# Mutating a nanobody against the RQC P-site tRNA stabilizing factor

The target is the RQC P-site tRNA stabilizing factor from Clostridia: MRIDKYLKVSRLIKRRTLANEACEQGRVKINGKTAKPSSEVNVGDIIEIQFGNSLTKVEVTSVAEHVTKAGSKEMYIIK

The starting nanobody, numbered sequentially along its chain, is: QVQLVETGGGLVQAGGSLRLSCAASGNGIDILFMGWYRQAPGKQRELVAAIIGDSAEEYADSVQGRFTISRDNAKNAVYLQMNSLTPEDTAVYFCNAVLVSVSNKTQFYEYWGQGTQVTVSS

Predicted structure:
Amino acid sequence: MRIDKYLKVSRLIKRRTLANEACEQGRVKINGKTAKPSSEVNVGDIIEIQFGNSLTKVEVTSVAEHVTKAGSKEMYIIK
Amino acid sequence: QVQLVETGGGLVQAGGSLRLSCAASGNGIDILFMGWYRQAPGKQRELVAAIIGDSAEEYADSVQGRFTISRDNAKNAVYLQMNSLTPEDTAVYFCNAVLVSVSNKTQFYEYWGQGTQVTVSS
């Protein structure tokens, strides 16, 4: 699954266009490596998101494409 | 122009509770991150709690289980319920938000509140 889609489906970023832009600005890393919007996300990956002074770190636990709002919380573990 | 307005600080006895509020004033904004940092005298500013995206919650290890963050999307506001307070929680608490304008979705903006003092006496 693309990282920009993953961030939207997991509801870590509200809109796919914002997820894409966060990647384009270098705010998103997968396993320590800066992600492109098209970068692939796999279960077990560590995603870091830099918003201003805050660094949010999650471990990917699911990459399902069709999830409910409640199910989106099961897609990651906040680290 | 966006402003963050913090309320709810003050003096409390150890073991007590406080509730902080922060609202973003402004129209046509999407909030990506909103939460609370704190800074004690002589220390670096540290993240306390935040809401990321729709419902993801992040907490500092030192406050996990004692503090609860919540959000009111209609008001662009977050609230921090602080329970079981100790003197080590004494600090200035700053609201922080990262957002985009609906009219300029390519620009990410970061805003800070003025800070509100929380003092926990033993």

All structures and outcomes here are computed predictions, and none has been checked by experiment.

## L32F

L32F, in the binder's CDR1, is expected to lower affinity for the target. Leu32 rests against the target's Leu18 and Phe51. Phenylalanine keeps Phe51 but trades Leu18 for Ile13, so the larger ring may sit less comfortably in this hydrophobic patch. The binder's Lys105 also moves away from the like charge of the target's Arg15, but the mutation is still dropped.

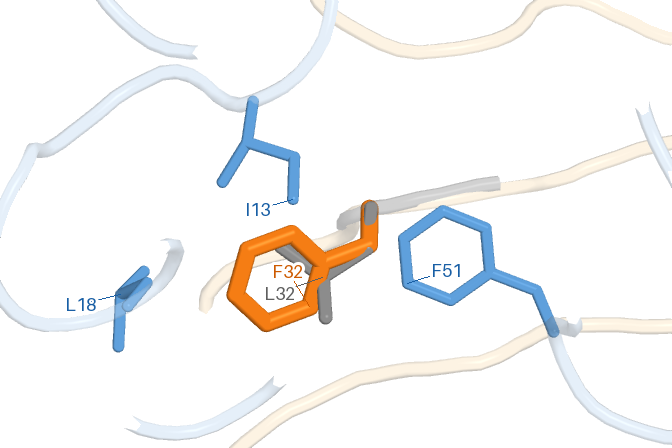
L32F beside the target's Ile13, Leu18 and Phe51, with the old side chain in gray, the new one in orange and target residues in blue. Each close-up shows one of several predicted models, with close polar atoms joined by dashes; the text goes by what most predictions agree on, which may be fewer bonds.

## D54Y and T106Y

This design combines D54Y in CDR2 with T106Y in CDR3, and its predicted grip on the target loosens. The binder's Asp54 forms a salt bridge with the target's Arg11, and their backbones share a hydrogen bond. Tyrosine keeps the backbone bond and lies against Arg11 and Lys14, without the charge pairing. Meanwhile, the binder's residue 106 gives up its backbone hydrogen bond to the target's Gln25 and touches Leu18 instead. Either mutation could be responsible, and neither is kept.

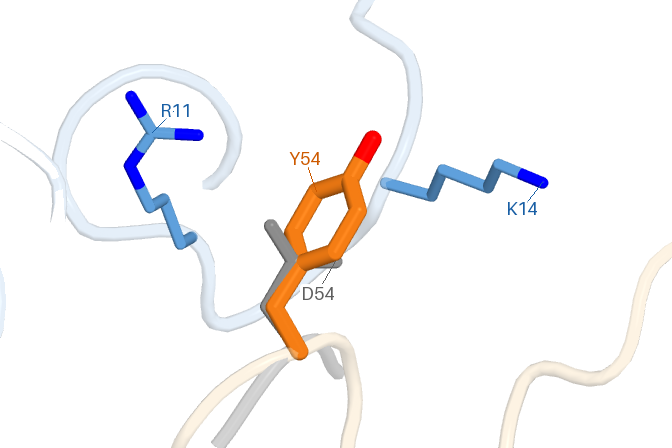
D54Y with the target's Arg11 and Lys14.

## E110Y

Compared with the best design so far, E110Y in CDR3 is predicted to make a poorer binder. Glu110 sits against the target's Gly52 and hydrogen-bonds to the backbone of Asn53. Tyrosine loses that bond, although it gains one to the target's Arg27 and reaches Phe51. The hold on Asn53 may be worth more than these replacements, and the binder keeps its glutamate.

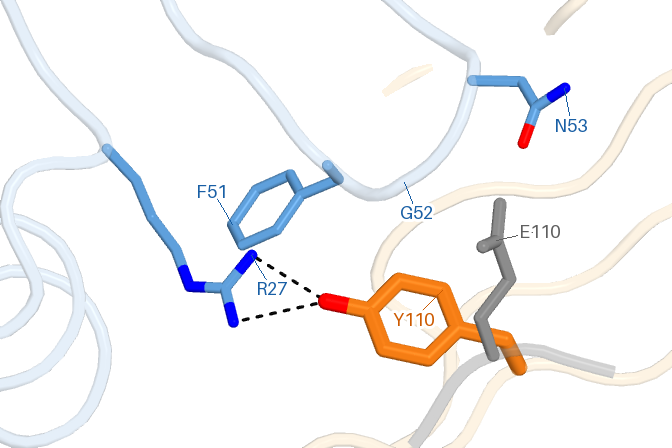
E110Y with the target's Arg27, Phe51, Gly52 and Asn53.

## T106S and F108L

In the model, T106S and F108L together appear to compromise binding. The binder's Phe108 spreads across the target's Glu21, Ala22, Gln25, Arg27 and Phe51, whereas leucine reaches only Arg27. Serine at 106 loses the backbone bond to Gln25 and merely grazes the surface. Both CDR3 side chains shrink and both lose contact, so the cost cannot be pinned on either. The pair is discarded.

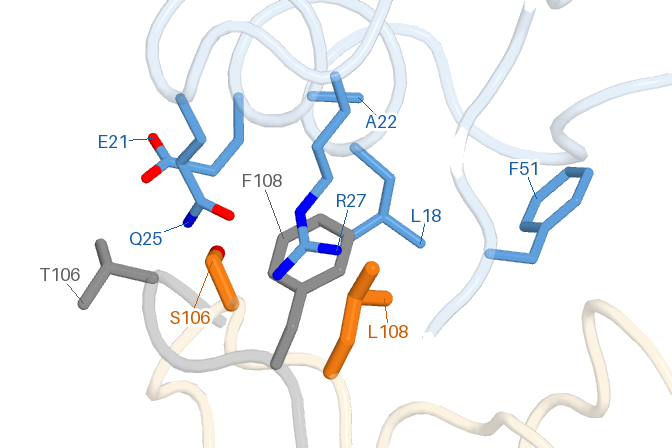
T106S and F108L with the target's Leu18, Glu21, Ala22, Gln25, Arg27 and Phe51.

## G53K

The G53K variant has a much lower predicted affinity than the best design so far. Gly53, in the binder's CDR2, only brushes the target's Arg11 and Leu12. With lysine there, the model cannot place the binder reliably. A long, positive side chain may be unwelcome beside the target's Arg11, Lys14 and Arg15, or the binder's loop may need glycine's flexibility. Glycine stays.

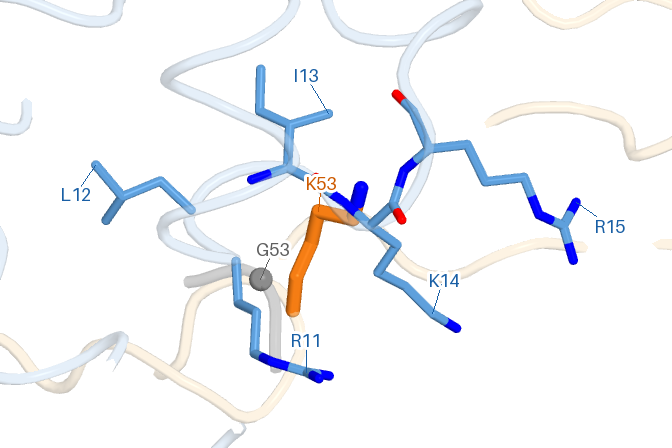
G53K, laid onto the earlier design's pose, with the target's Arg11, Leu12, Ile13, Lys14 and Arg15.

## D54Y

D54Y on its own is expected to reduce affinity. Tyrosine cannot reproduce aspartate's salt bridge to the target's Arg11, but the modelled pose is too uncertain to show whether that matters or whether the ring is simply too bulky. This mutation evidently needs no help from T106Y to hurt the prediction, and it is set aside.

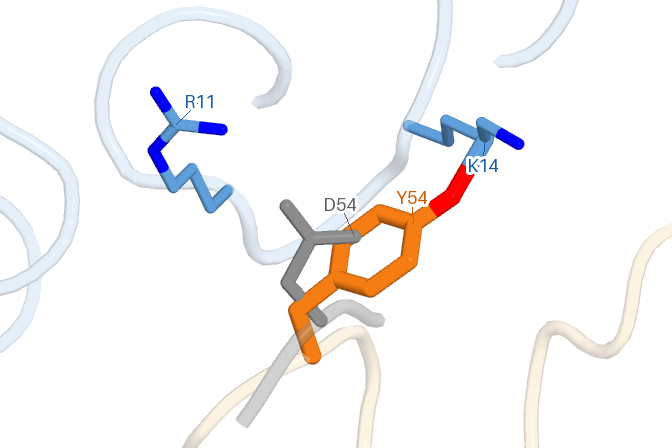
D54Y with the target's Arg11 and Lys14.

## D30E

With D30E in CDR1, the binder's modelled grip stays about as it was. Asp30 forms salt bridges with the target's Lys14 and Arg15, while the longer glutamate pairs only with Arg15. Keeping a negative charge beside this basic loop seems to be enough. With nothing gained, the starting sequence remains the best design so far.

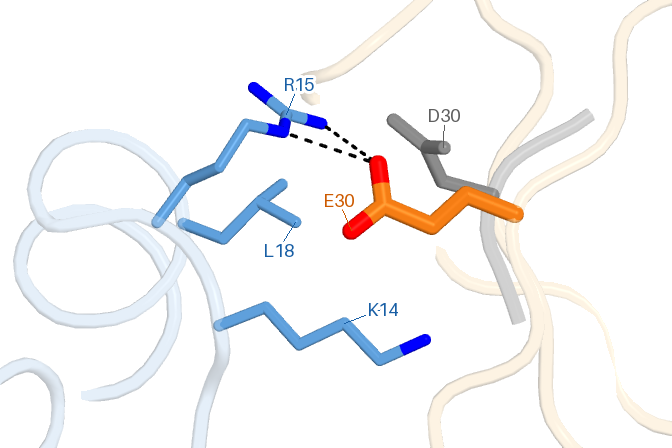
D30E with the target's Lys14, Arg15 and Leu18.

## A56V

A56V in CDR2 is predicted to bind less well than the best design so far. The binder's Ala56 sets its methyl group against the target's Tyr76. The valine design has no dependable pose, so crowding by the branched side chain is only a guess. Alanine is retained.

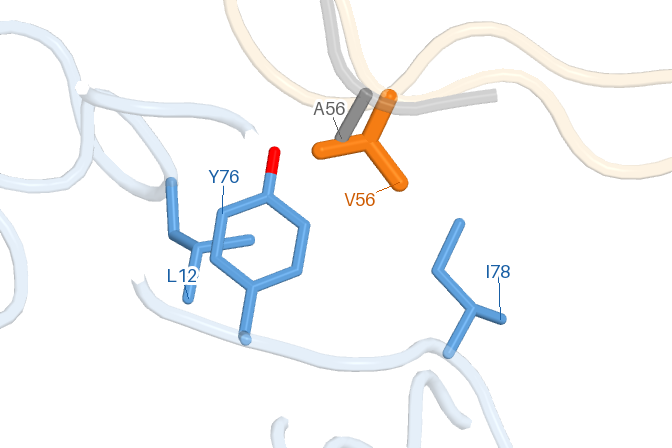
A56V with the target's Leu12, Tyr76 and Ile78.

## L32F and F108L

Pairing L32F with F108L appears to weaken binding in the model. The binder's original Leu32 and Phe108 both touch the target's Phe51, from CDR1 and CDR3 respectively. Swapping them preserves the overall composition, yet leaves the binder's position uncertain. L32F is already unfavorable alone, so this says little about F108L. Neither goes forward.

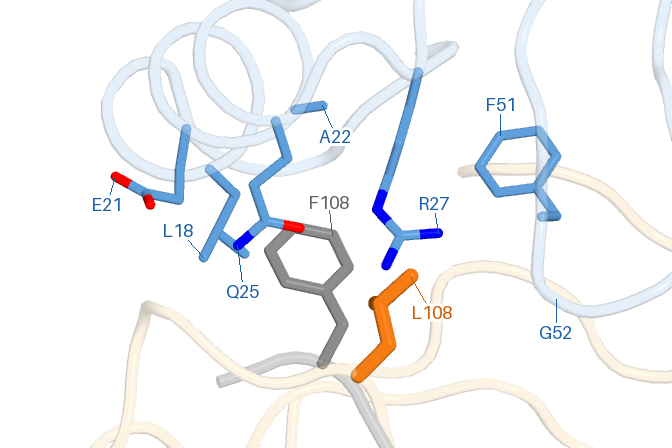
F108L with the target's Leu18, Glu21, Ala22, Gln25, Arg27, Phe51 and Gly52.

## T106K

For the T106K variant, computed affinity is similar to that of the best design so far. Lysine keeps the hydrogen bond to the target's Gln25, which comes from the binder's backbone and needs no particular side-chain group. It also leans against the target's Glu21, with no clear benefit. Threonine stays.

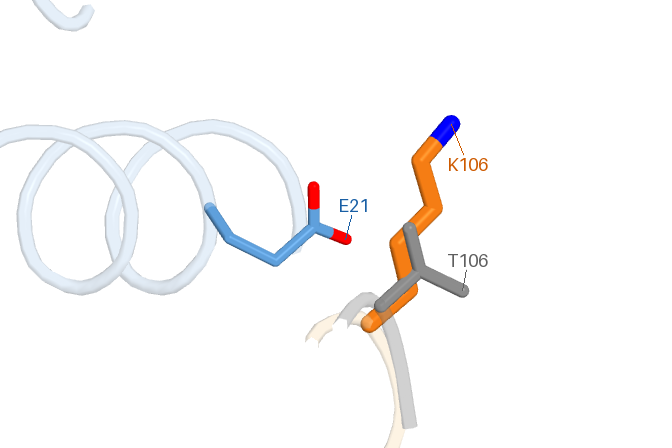
T106K with the target's Glu21.

## D54V

D54V is expected to raise affinity substantially. Valine gives up the salt bridge but preserves the backbone-to-backbone hydrogen bond with the target's Arg11, and it nestles against Arg11, Lys14 and Lys69.

Arginine and lysine carry their charges on long hydrocarbon stems, which can make good partners for a nonpolar side chain. Since tyrosine fares poorly here, the inference is that this spot suits a compact hydrophobic group better than either a charge or a large ring. D54V becomes the best design so far.

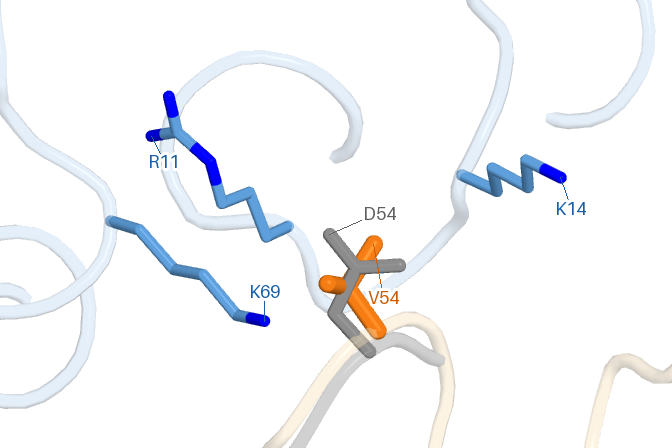
D54V with the target's Arg11, Lys14 and Lys69.

## S55A

Adding S55A in CDR2 leaves the predicted grip essentially unchanged. Serine and alanine both make only glancing contact with the target's Arg11, Lys69 and Lys73, so the hydroxyl seems to contribute little. The mutation is not carried forward.

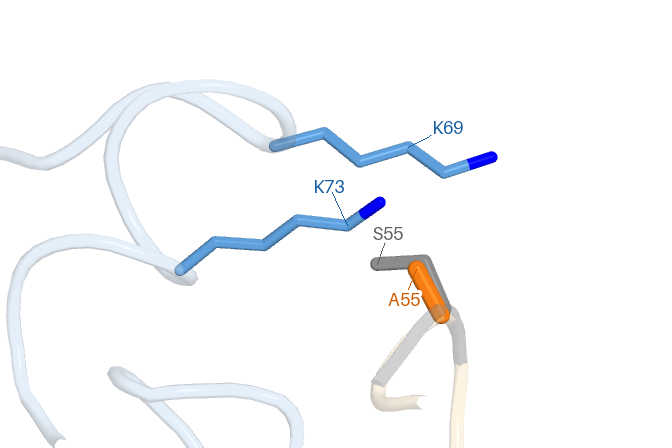
S55A with the target's Lys69 and Lys73.

## V98Q

Relative to the best design so far, V98Q in CDR3 is predicted to make a far poorer binder. Val98 presses against the target's Phe51. Glutamine maintains contact and even adds a hydrogen bond to Phe51's backbone. Burying a polar amide beside an aromatic ring may cost more than that bond repays, although the contacts alone do not explain so large a drop. Valine stays.

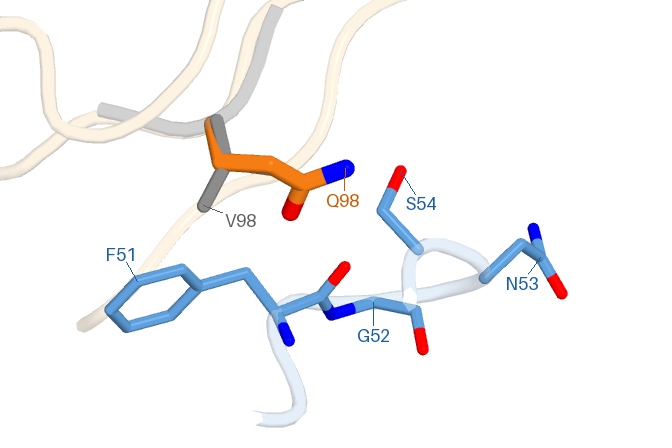
V98Q with the target's Phe51, Gly52, Asn53 and Ser54.

## T106L and F108L

T106L with F108L appears to damage modelled binding severely. The binder's Leu106 keeps the backbone bond to the target's Gln25 and lies along Glu21, Ala22 and Gln25. Leu108 holds on to the target's Arg27 and Phe51 but loses Glu21 and Ala22. One leucine thus covers ground the other vacates, apparently without replacing what a broad aromatic ring provides. The two effects cannot be separated, and both mutations are dropped.

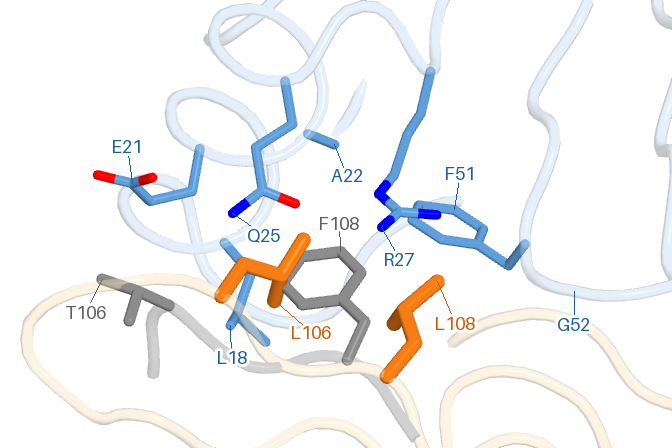
T106L and F108L with the target's Leu18, Glu21, Ala22, Gln25, Arg27, Phe51 and Gly52.

## K105L

The K105L variant has a higher predicted affinity than the best design so far. Lys105, in CDR3, hardly engages the target's Leu18 and Glu21, whereas leucine settles against Leu18. The gain plausibly comes from giving that hydrophobic helix residue a matching partner. Removing a positive charge near the target's Arg15 may also help. K105L joins D54V.

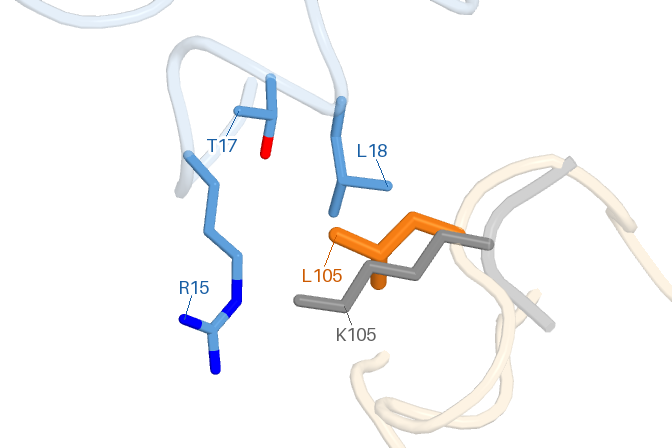
K105L with the target's Arg15, Thr17 and Leu18.

## D30E and N96Y

D30E and N96Y together are expected to increase affinity. The binder's Glu30 retains a salt bridge to the target's Arg15 and lies against Lys14, Arg15 and Leu18. Asn96, at the base of CDR3, has no steady contact with the target. Tyrosine reaches across to the target's Asn53 and Ser54 and hydrogen-bonds to the backbone at Phe51, Asn53 and Ser54.

Nearby contacts shift too: the binder's Tyr37 switches its hydrogen bond from the target's Ser54 to the backbone of Asn53, and the binder's Phe33 lets go of the target's Phe51. D30E was neutral in an earlier background, which makes the tyrosine a tempting explanation, but N96Y is never tested alone. The credit goes to the pair, and both are kept.

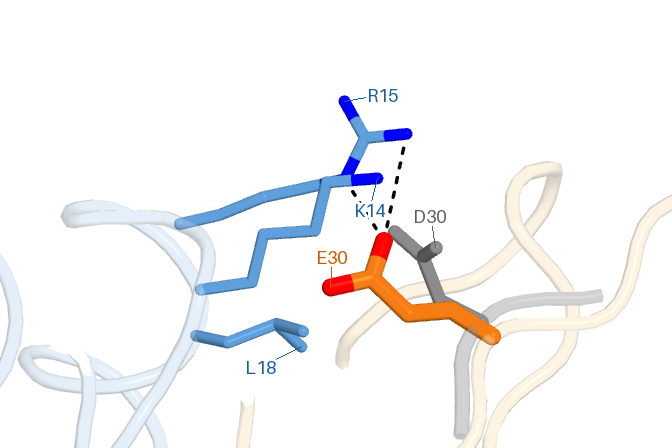
D30E with the target's Lys14, Arg15 and Leu18.

## A56G

With A56G, the binder's predicted hold on the target loosens. Removing the methyl group all but ends this residue's contact with the target's Tyr76, and a new salt bridge from the binder's Glu57 to the target's Lys73 does not compensate. With valine also unfavorable, alanine looks like the best-fitting size of those tried, and it stays.

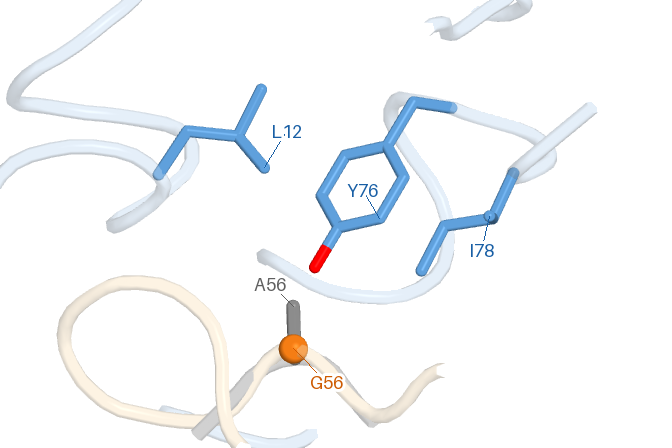
A56G with the target's Leu12, Tyr76 and Ile78.

## E57K

E57K in CDR2 is predicted to bind about as well as the best design so far. Glu57 only skims the target's Lys73 and Ile78, and lysine skims Ile78 alone. Tolerance of a charge reversal suggests that this position is peripheral. The mutation is not adopted.

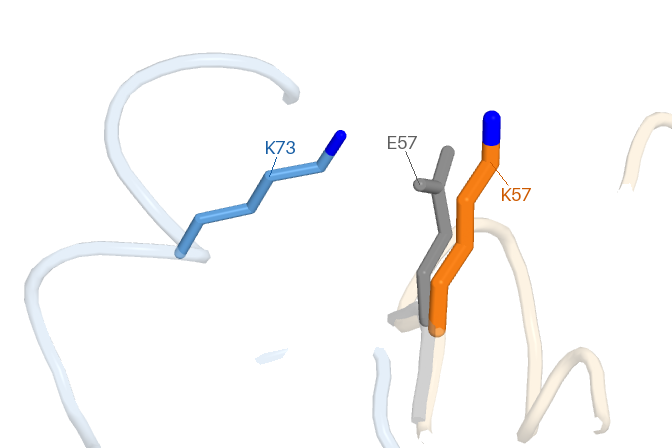
E57K with the target's Lys73.

## S55A

S55A, now in the updated background, again appears neutral in the model. Here the binder's Ser55 makes a backbone hydrogen bond to the target's Lys73, while alanine just brushes Arg11, Lys69 and Lys73. That bond seems to count for little, and serine is left in place.

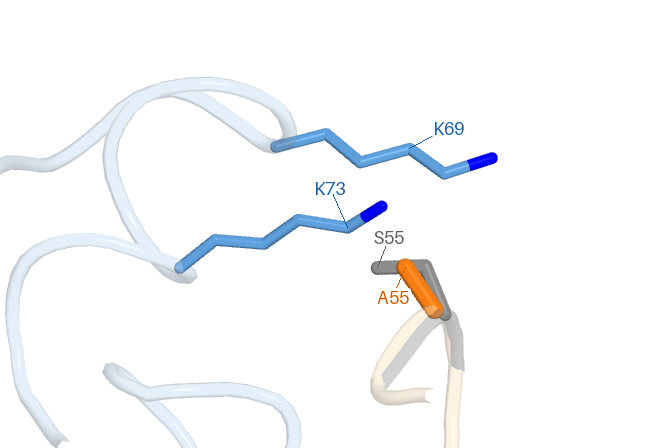
S55A with the target's Lys69 and Lys73.

## The final design

The best design overall carries D30E, D54V, N96Y and K105L. It is predicted to bind far better than the starting nanobody, with a confidently modelled interface.

Its sequence is: QVQLVETGGGLVQAGGSLRLSCAASGNGIEILFMGWYRQAPGKQRELVAAIIGVSAEEYADSVQGRFTISRDNAKNAVYLQMNSLTPEDTAVYFCYAVLVSVSNLTQFYEYWGQGTQVTVSS

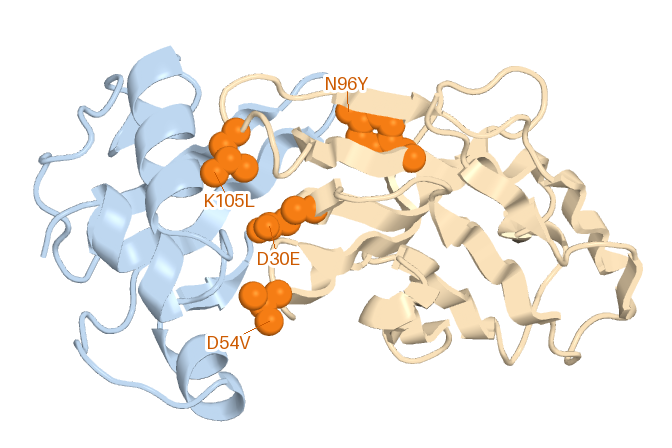
The whole final complex, with the target in pale blue, the binder in pale orange and the side chains that differ from the start as orange spheres.

## What this target wants from a binder

The predictions favor well-fitted hydrophobic cover for the target's Phe51 and Leu18. On the binder, that means leucine at 32 and valine at 98 against Phe51, with Val100 and a leucine at 105 against Leu18. Phenylalanine at 108 spans both residues. Every design replacing it with leucine fares worse, though always alongside another mutation.

Around the target's basic residues, the predictions favor an acidic side chain at binder position 30 to pair with Arg15, and a compact valine at 54 among the stems of Arg11, Lys14 and Lys69. The binder's glycine at 53 and its alanine at 56, facing the target's Tyr76, are best preserved.

The target's turn around Asn53 offers backbone hydrogen bonds, met by the binder's Tyr37, Glu110 and Tyr96, the last favored in combination with Glu30. Binder positions 55 and 57 tolerate the mutations tried, and 106 accepts lysine.

The binder changes to avoid, according to the predictions, are large rings at 32, 54 or 110, lysine at 53, glutamine at 98, and either growing or shrinking the alanine at 56.